# A helical minibinder against a Streptomyces DUF4352 protein

The starting design was an 87-residue minibinder with three helices. It laid its second and third helices across the target, a DUF4352 domain-containing protein from Streptomyces.

Target sequence: MKRYEDHAQPSLDIFAPSDGNRLVAVEFTIVNTGTGTYSDLANQGTKVIDSTGQEHAAKPGDPTVGESMGVNILLRPGKQTTGWVIVDVPKDAKITAVTYQMDATGVDKERTGTWNLN

Starting design: SEIARIRRWLEEIREVLDEIRGLMPPGPHAGLVAFLNDLVDIFNKGKESAAVRKFLLRTVKDYLDGLKILREKLRERAREEEYRRNN

Structure prediction before any mutation:
Amino acid sequence: MKRYEDHAQPSLDIFAPSDGNRLVAVEFTIVNTGTGTYSDLANQGTKVIDSTGQEHAAKPGDPTVGESMGVNILLRPGKQTTGWVIVDVPKDAKITAVTYQMDATGVDKERTGTWNLN
Amino acid sequence: SEIARIRRWLEEIREVLDEIRGLMPPGPHAGLVAFLNDLVDIFNKGKESAAVRKFLLRTVKDYLDGLKILREKLRERAREEEYRRNN
Repeated sequence: MKRYEDHAQPSLDIFAPSDGNRLVAVEFTIVNTGTGTYSDLANQGTKVIDSTGQEHAAKPGDPTVGESMGVNILLRPGKQTTGWVIVDVPKDAKITAVTYQMDATGVDKERTGTWNLN
Repeated sequence: SEIARIRRWLEEIREVLDEIRGLMPPGPHAGLVAFLNDLVDIFNKGKESAAVRKFLLRTVKDYLDGLKILREKLRERAREEEYRRNN
């Protein structure tokens, strides 16, 4: 994970959080350190975790700080991609972690990275 | 038109998701459908905005392309499982 915005702003009004929610945004880099091509859907694997342990899934859209992560991740060995993911969370939720689960579609073995925000 | 193109791609996404429903666990599949529903909502509410269309042209096509790759991975896995079962 490169950056985290606890109070992100939507780049377009259509990306605004639902009533009672706020927008958070995460920028991270996915690097293929393996020997084969990595193929995944980034939106499926990204969650933010609040202090009660509840998970919040990513939604489509861009924050003002940058463009969204490409949805279709396709990386040859040694290649990488960077981008933002936005998430709606309850306005008063305390976000304590970000997780990214590789192969969240259940096709291959799952691998999960976790970043604490304390 | 851009609107017609985006609509066609959203329809193709739905078709791919229907095709792979039986090839993957229902939980992850439901997550893929939820993301499509979010994109459809953005389309219905915002398609008259040029900025929204630009976002959708990029994002909807990217999602469709990614789902086609996923479909092939699931089909290959299903064929390999069938082969092992028969040998």

The binder's Phe35, Leu39, Ile42 and Phe55 gathered around target Pro60. Helix 3 ran on past target Val71 and Asn72 toward the loop bearing Thr105 and Val107. Every complex described here was modeled, and every binding outcome was predicted from those models rather than measured. Each variant was compared with its parent, the best design up to that point.

## Helix 3 along target Val71

The first variant was D62T+L70R. Binder Asp62 had hydrogen-bonded to the backbone of target Val71 and Asn72, while Leu70 rested on target Thr105. Predicted binding was weaker. Arg70 formed salt bridges with target Asp40 and Asp103, but Thr62 merely packed against Asn72. The new charge pairs apparently could not make up for the lost backbone bonds.

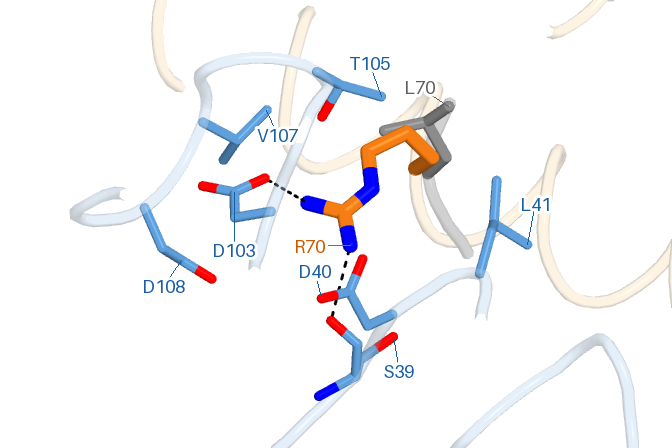
L70R near target Ser39, Asp40, Asp103 and Thr105, with the old side chain gray, the new one orange and target residues blue. Only one of the repeated predictions is pictured each time, with dashes for its possible hydrogen bonds; the text follows the consensus of the predictions, so the two can differ.

Y63L+K73V replaced a tyrosine lying on target Leu41 and Val71 and a lysine bonded to the backbone of target Ser39. Predicted binding was reduced. Leu63 reached only Val71, and Val73, whose side chain cannot donate a hydrogen bond, just grazed target Val107. Both positions may have needed the longer reach.

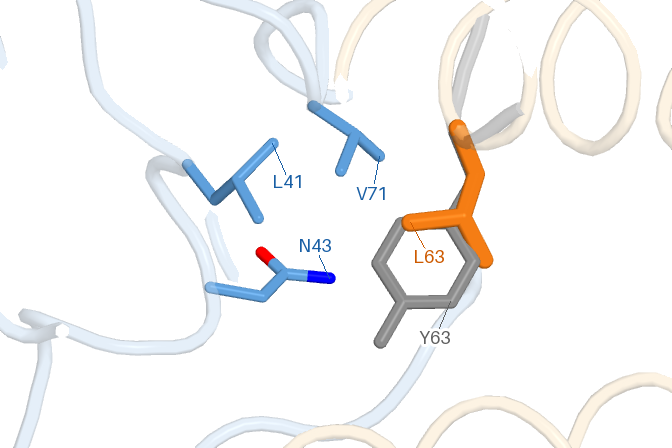
Y63L beside target Leu41, Asn43 and Val71.

## Around target Pro60

In D38E+I42P+R58Q, binder Asp38 had touched target Pro60, Ile42 had packed on Ile14, Phe15 and Pro60, and Arg58 had paired with target Asp62 and Glu67. This variant was inferior by the computed score. Glu38 kept its contact, but Pro42 held only Ile14 and Gln58 found no steady partner. Lost packing, lost charge and proline's tendency to disturb helices were all plausible causes.

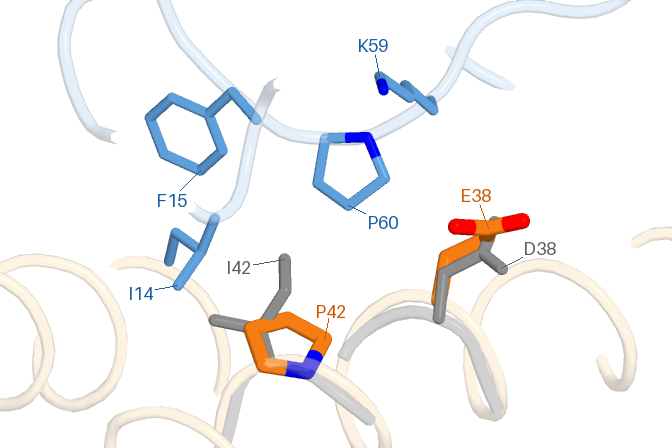
I42P and D38E with target Ile14, Phe15, Lys59 and Pro60.

L32N+F55L+D62L altered the leucine on target Gln44, the phenylalanine on target Phe15 and Pro60 through Asp62, and the binder's backbone-binding aspartate. Predicted binding was far weaker. The model could not place the binder with confidence, so no new contacts could be read. Disturbing these separate footholds together was probably too much.

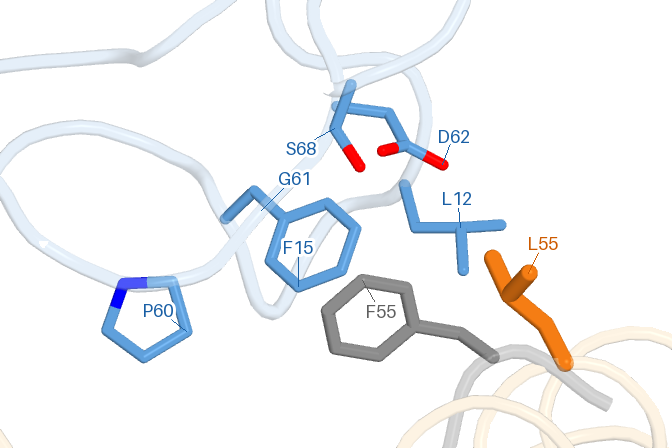
F55L with target Phe15, Pro60, Gly61 and Asp62.

Next came F35I+R58A+L74F. Binder Phe35 had spanned target Asn43, Lys59, Pro60 and Val71, Arg58 had supplied its salt bridges, and Leu74 had met target Val107. Predicted binding was reduced. Phe74 still met Val107, but Ala58 had no lasting contact and Ile35 packed only on target Gln44. Isoleucine seemingly could not cover the same surface as a broad ring.

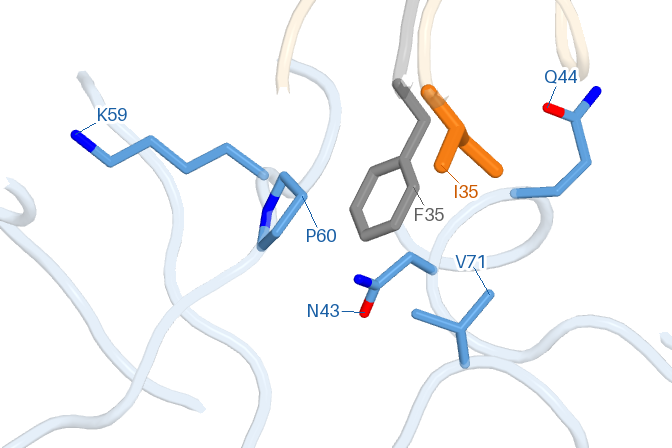
F35I among target Asn43, Gln44, Lys59, Pro60 and Val71.

## The edges of the interface

G31H+G46I+A51V enlarged small residues: glycines that brushed target Gln44 and Ile14, respectively, and an alanine on target Leu12. The result was weaker predicted binding. His31 reached target Lys47 and Ala57, Val51 stayed on Leu12, and Ile46 made no steady contact. Binder Val52 lost target Ile14 and Arg58 lost target Asp62, suggesting that added bulk had shifted the helices.

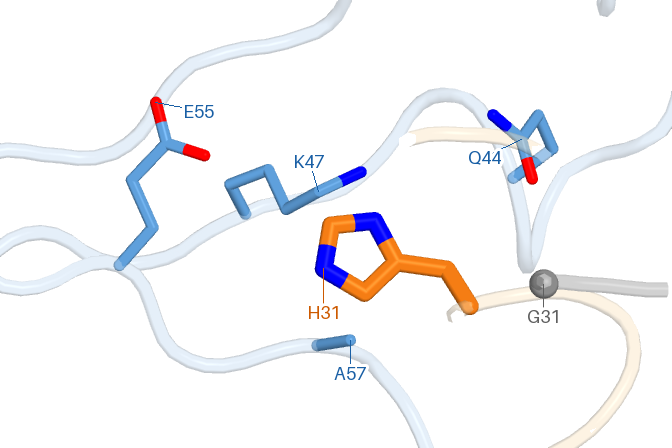
G31H near target Gln44, Lys47, Glu55 and Ala57.

A4E+E19Q+I69A changed two helix 1 residues with no steady target contact, along with the isoleucine packed on target Leu74. It proved inferior by the computed score. Glu4 and Gln19 remained off the interface, and Ala69 only skimmed target Ser39. Lost hydrophobic packing may have contributed, though effects within helix 1 could not be excluded.

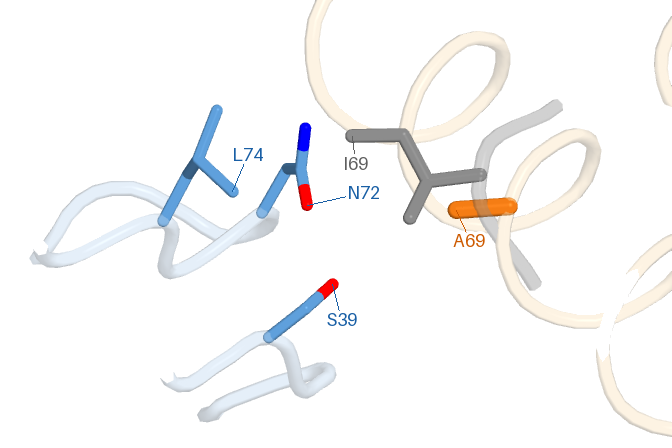
I69A with target Ser39, Asn72 and Leu74.

R58K+I69A shortened the same isoleucine and exchanged the salt-bridging arginine for lysine. Predicted binding was reduced. Ala69 again made little contact, and Lys58, despite its positive charge, held neither target Asp62 nor Glu67. Glutamine and alanine had also lost these partners, suggesting that arginine's reach and branched tip mattered.

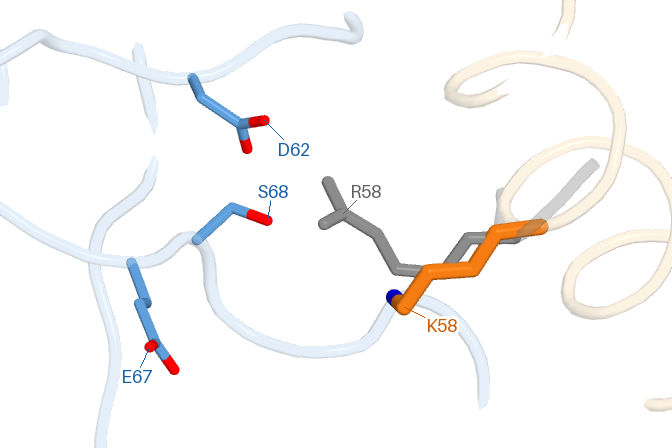
R58K facing target Asp62, Glu67 and Ser68.

## Helix 3 over target Leu41 and Asn72

Y63H+G66F replaced the tyrosine on target Leu41 and Val71 and a glycine in faint contact with target Leu41 and Asn72. Predicted binding was much weaker. His63 kept the tyrosine's partners, and Phe66 spread across target Ser39, Asp40, Leu41, Asn72 and Thr105. Yet binder Asp62 lost its hold on Val71, so the large ring may have wedged the helix away.

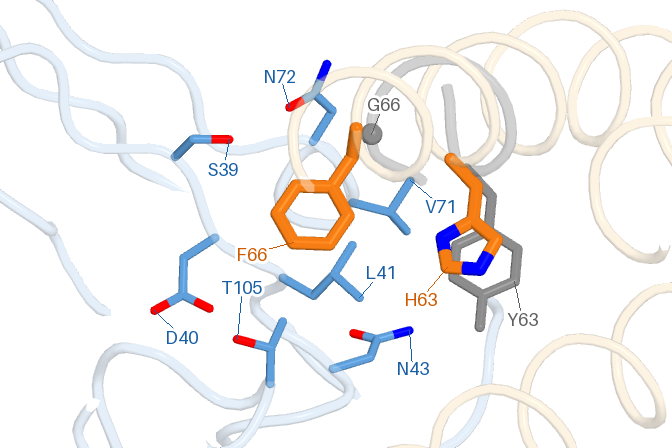
G66F and Y63H with target Ser39, Asp40, Leu41, Val71, Asn72 and Thr105.

G66D+L67F+R77Y changed that glycine, a leucine grazing target Leu41, and an arginine bonded to the backbone of target Gly106 and Val107. Predicted binding was sharply reduced. Asp66 and Phe67 scarcely engaged the target, and Tyr77 had no steady contact. Binder Asp62 again lost its bond to target Val71, consistent with position 66 having little room for a side chain.

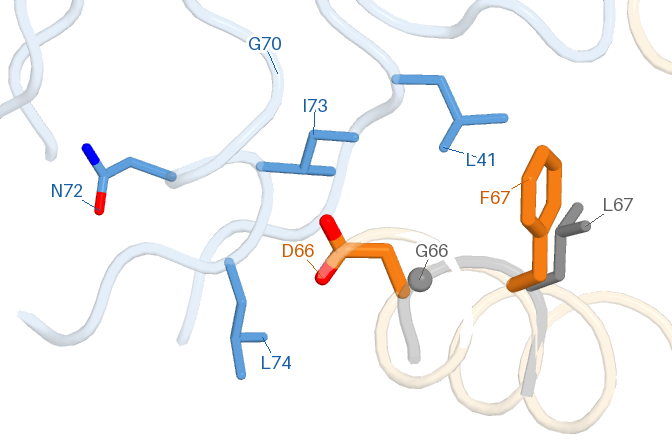
G66D and L67F near target Leu41, Gly70, Asn72 and Leu74.

D62F+L74E removed the binder's aspartate on target Val71 and Asn72 and its leucine on target Val107. This variant was far inferior by the computed score. Glu74 stayed against Val107, placing a charge beside a hydrophobic group, while Phe62 only brushed target Gly70 and Asn72. A phenyl ring cannot reproduce aspartate's hydrogen bonds, which likely contributed.

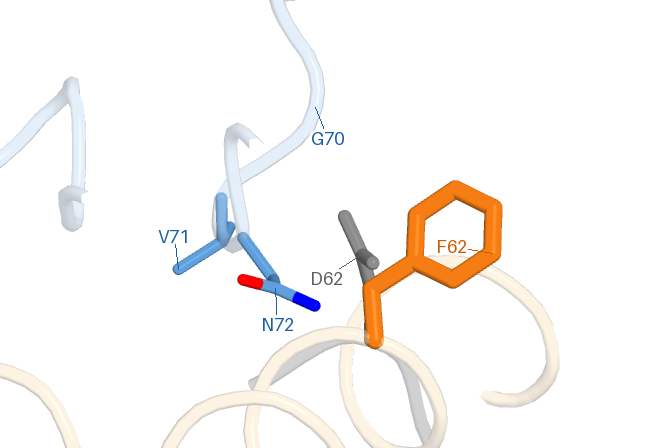
D62F beside target Gly70, Val71 and Asn72.

## Helix 2 at target Gln44

G31Q+E48G changed the glycine that brushed target Gln44 and a loop glutamate with no steady target contact. Predicted binding was stronger, and this variant became the parent. Gln31 hydrogen-bonded to target Lys47 and the backbone of Gln44, and packed on Gln44 and Ala57. Its flexible amide, which both donates and accepts hydrogen bonds, seemed to suit this polar patch, where histidine had only packed. Gly48 stayed off the target, but an indirect contribution remained possible. Binder Ile69 lost target Leu74, so that contact was evidently dispensable here.

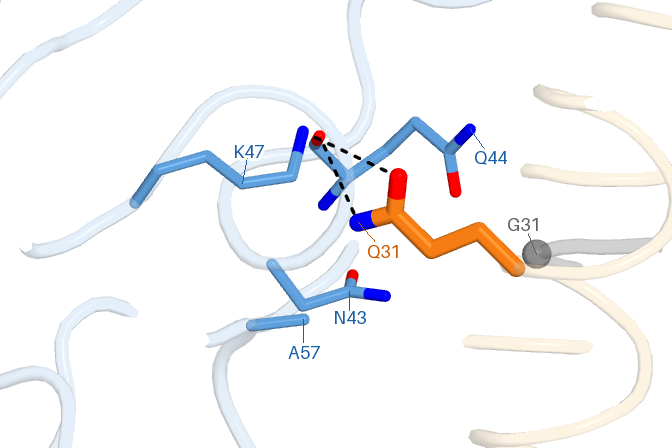
G31Q with target Asn43, Gln44, Lys47 and Ala57.

## The target loop at Thr105 and Val107

E2Q+K54L+L74V altered two residues lacking steady target contacts and the leucine on target Val107. Predicted binding was improved, and these edits were carried forward in the new parent. Gln2 and Leu54 remained off the interface, and Val74 only grazed target Thr105. However, binder Pro25 now packed on Val107, and Pro28 on Thr105 and Gly106. The smaller valine may have let this target loop settle against the prolines, although no edit was tested alone.

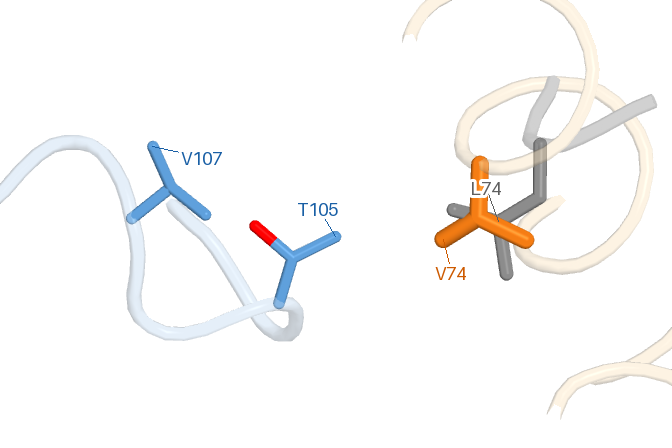
L74V near target Thr105 and Val107.

G22D+V74L+R75E restored leucine in place of the valine grazing target Thr105 and changed two residues without steady target contacts. It was inferior by the computed score. Asp22 and Glu75 found no partners. Leu74 regained target Val107, but binder Leu70 lost target Ala104, hinting that the larger side chain disturbed its neighbor's packing.

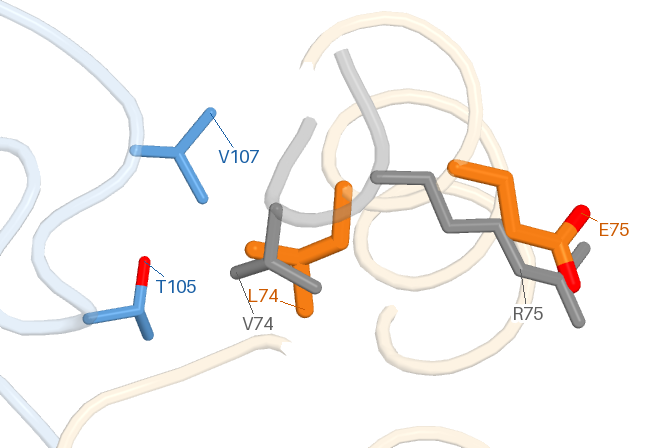
V74L and R75E with target Thr105 and Val107.

## Helix 3 between target Leu41 and Thr105

G22D+L36Y+L67S changed a glycine and a leucine that lay off the interface, plus the leucine lightly touching target Leu41. Predicted binding was weaker. Asp22 and Tyr36 made no steady contacts, and Ser67 still only skimmed Leu41. Binder Gln31 lost target Ala57 and its bond to the Gln44 backbone, although Leu32 gained a bond to Gln44. The edited residues' own contacts did not explain the result; altered packing between the helices was one possibility.

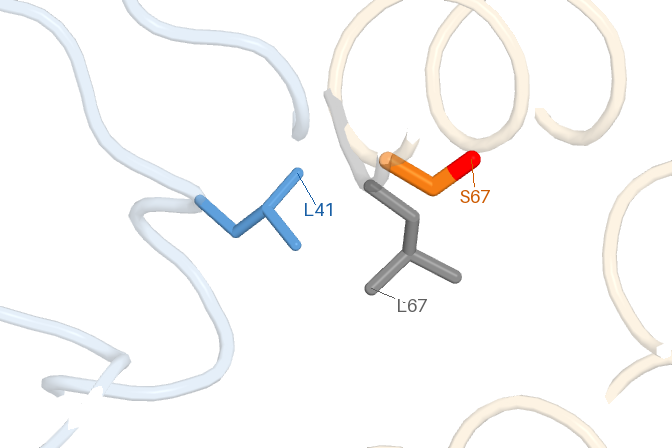
L67S beside target Leu41.

L67S+V74L combined edits to the residues grazing target Leu41 and Thr105. Predicted binding was reduced. Ser67 remained marginal, and Leu74 packed on Thr105, while binder Leu70 again lost target Ala104. That repeated loss supported a small residue at position 74, though the serine may have shared responsibility.

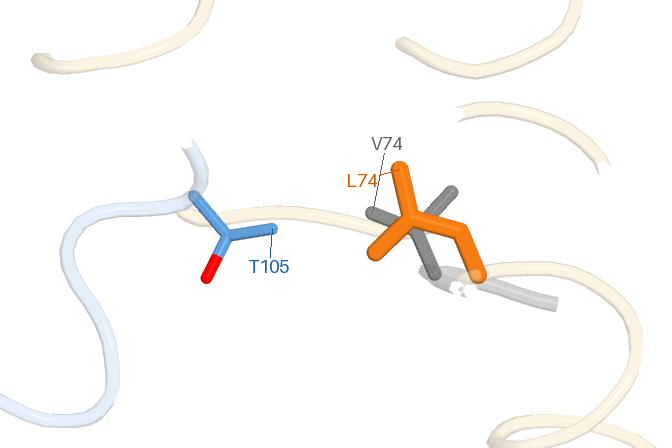
V74L beside target Thr105.

## The complex as a whole

The best design carried G31Q+E48G and E2Q+K54L+L74V. Its predicted binding was far stronger than that of the starting design, and its interface was modeled with confidence.

Final design: SQIARIRRWLEEIREVLDEIRGLMPPGPHAQLVAFLNDLVDIFNKGKGSAAVRLFLLRTVKDYLDGLKILREKVRERAREEEYRRNN

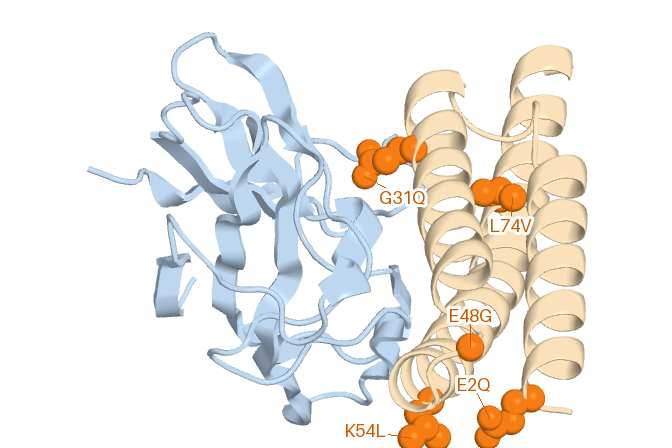
The final complex, with the target pale blue, the binder pale orange and side chains that differ from the start as orange spheres.

## What this target wanted from a binder

The predictions favored a hydrophobic center, with binder Phe35, Leu39, Ile42 and Phe55 around target Pro60, and Tyr63 over target Leu41 and Val71. Around it they favored well-placed polar groups: binder Gln31 at target Gln44 and Lys47, Arg58 at target Asp62, binder Asp62 on the backbone of target Val71 and Asn72, and Lys73 on the backbone of target Ser39. At the target loop from Ala104 to Val107, they favored packing by binder Met24, Pro25, Pro28 and Leu70, with a compact valine at position 74.

They disfavored shrinking the central hydrophobic residues, putting proline at binder position 42, replacing binder Arg58 or Asp62, and filling the space at Gly66. Because edits always came in groups, these preferences remained inferences. Across the variants, new contacts tended to go unrewarded when they came at the cost of established backbone hydrogen bonds.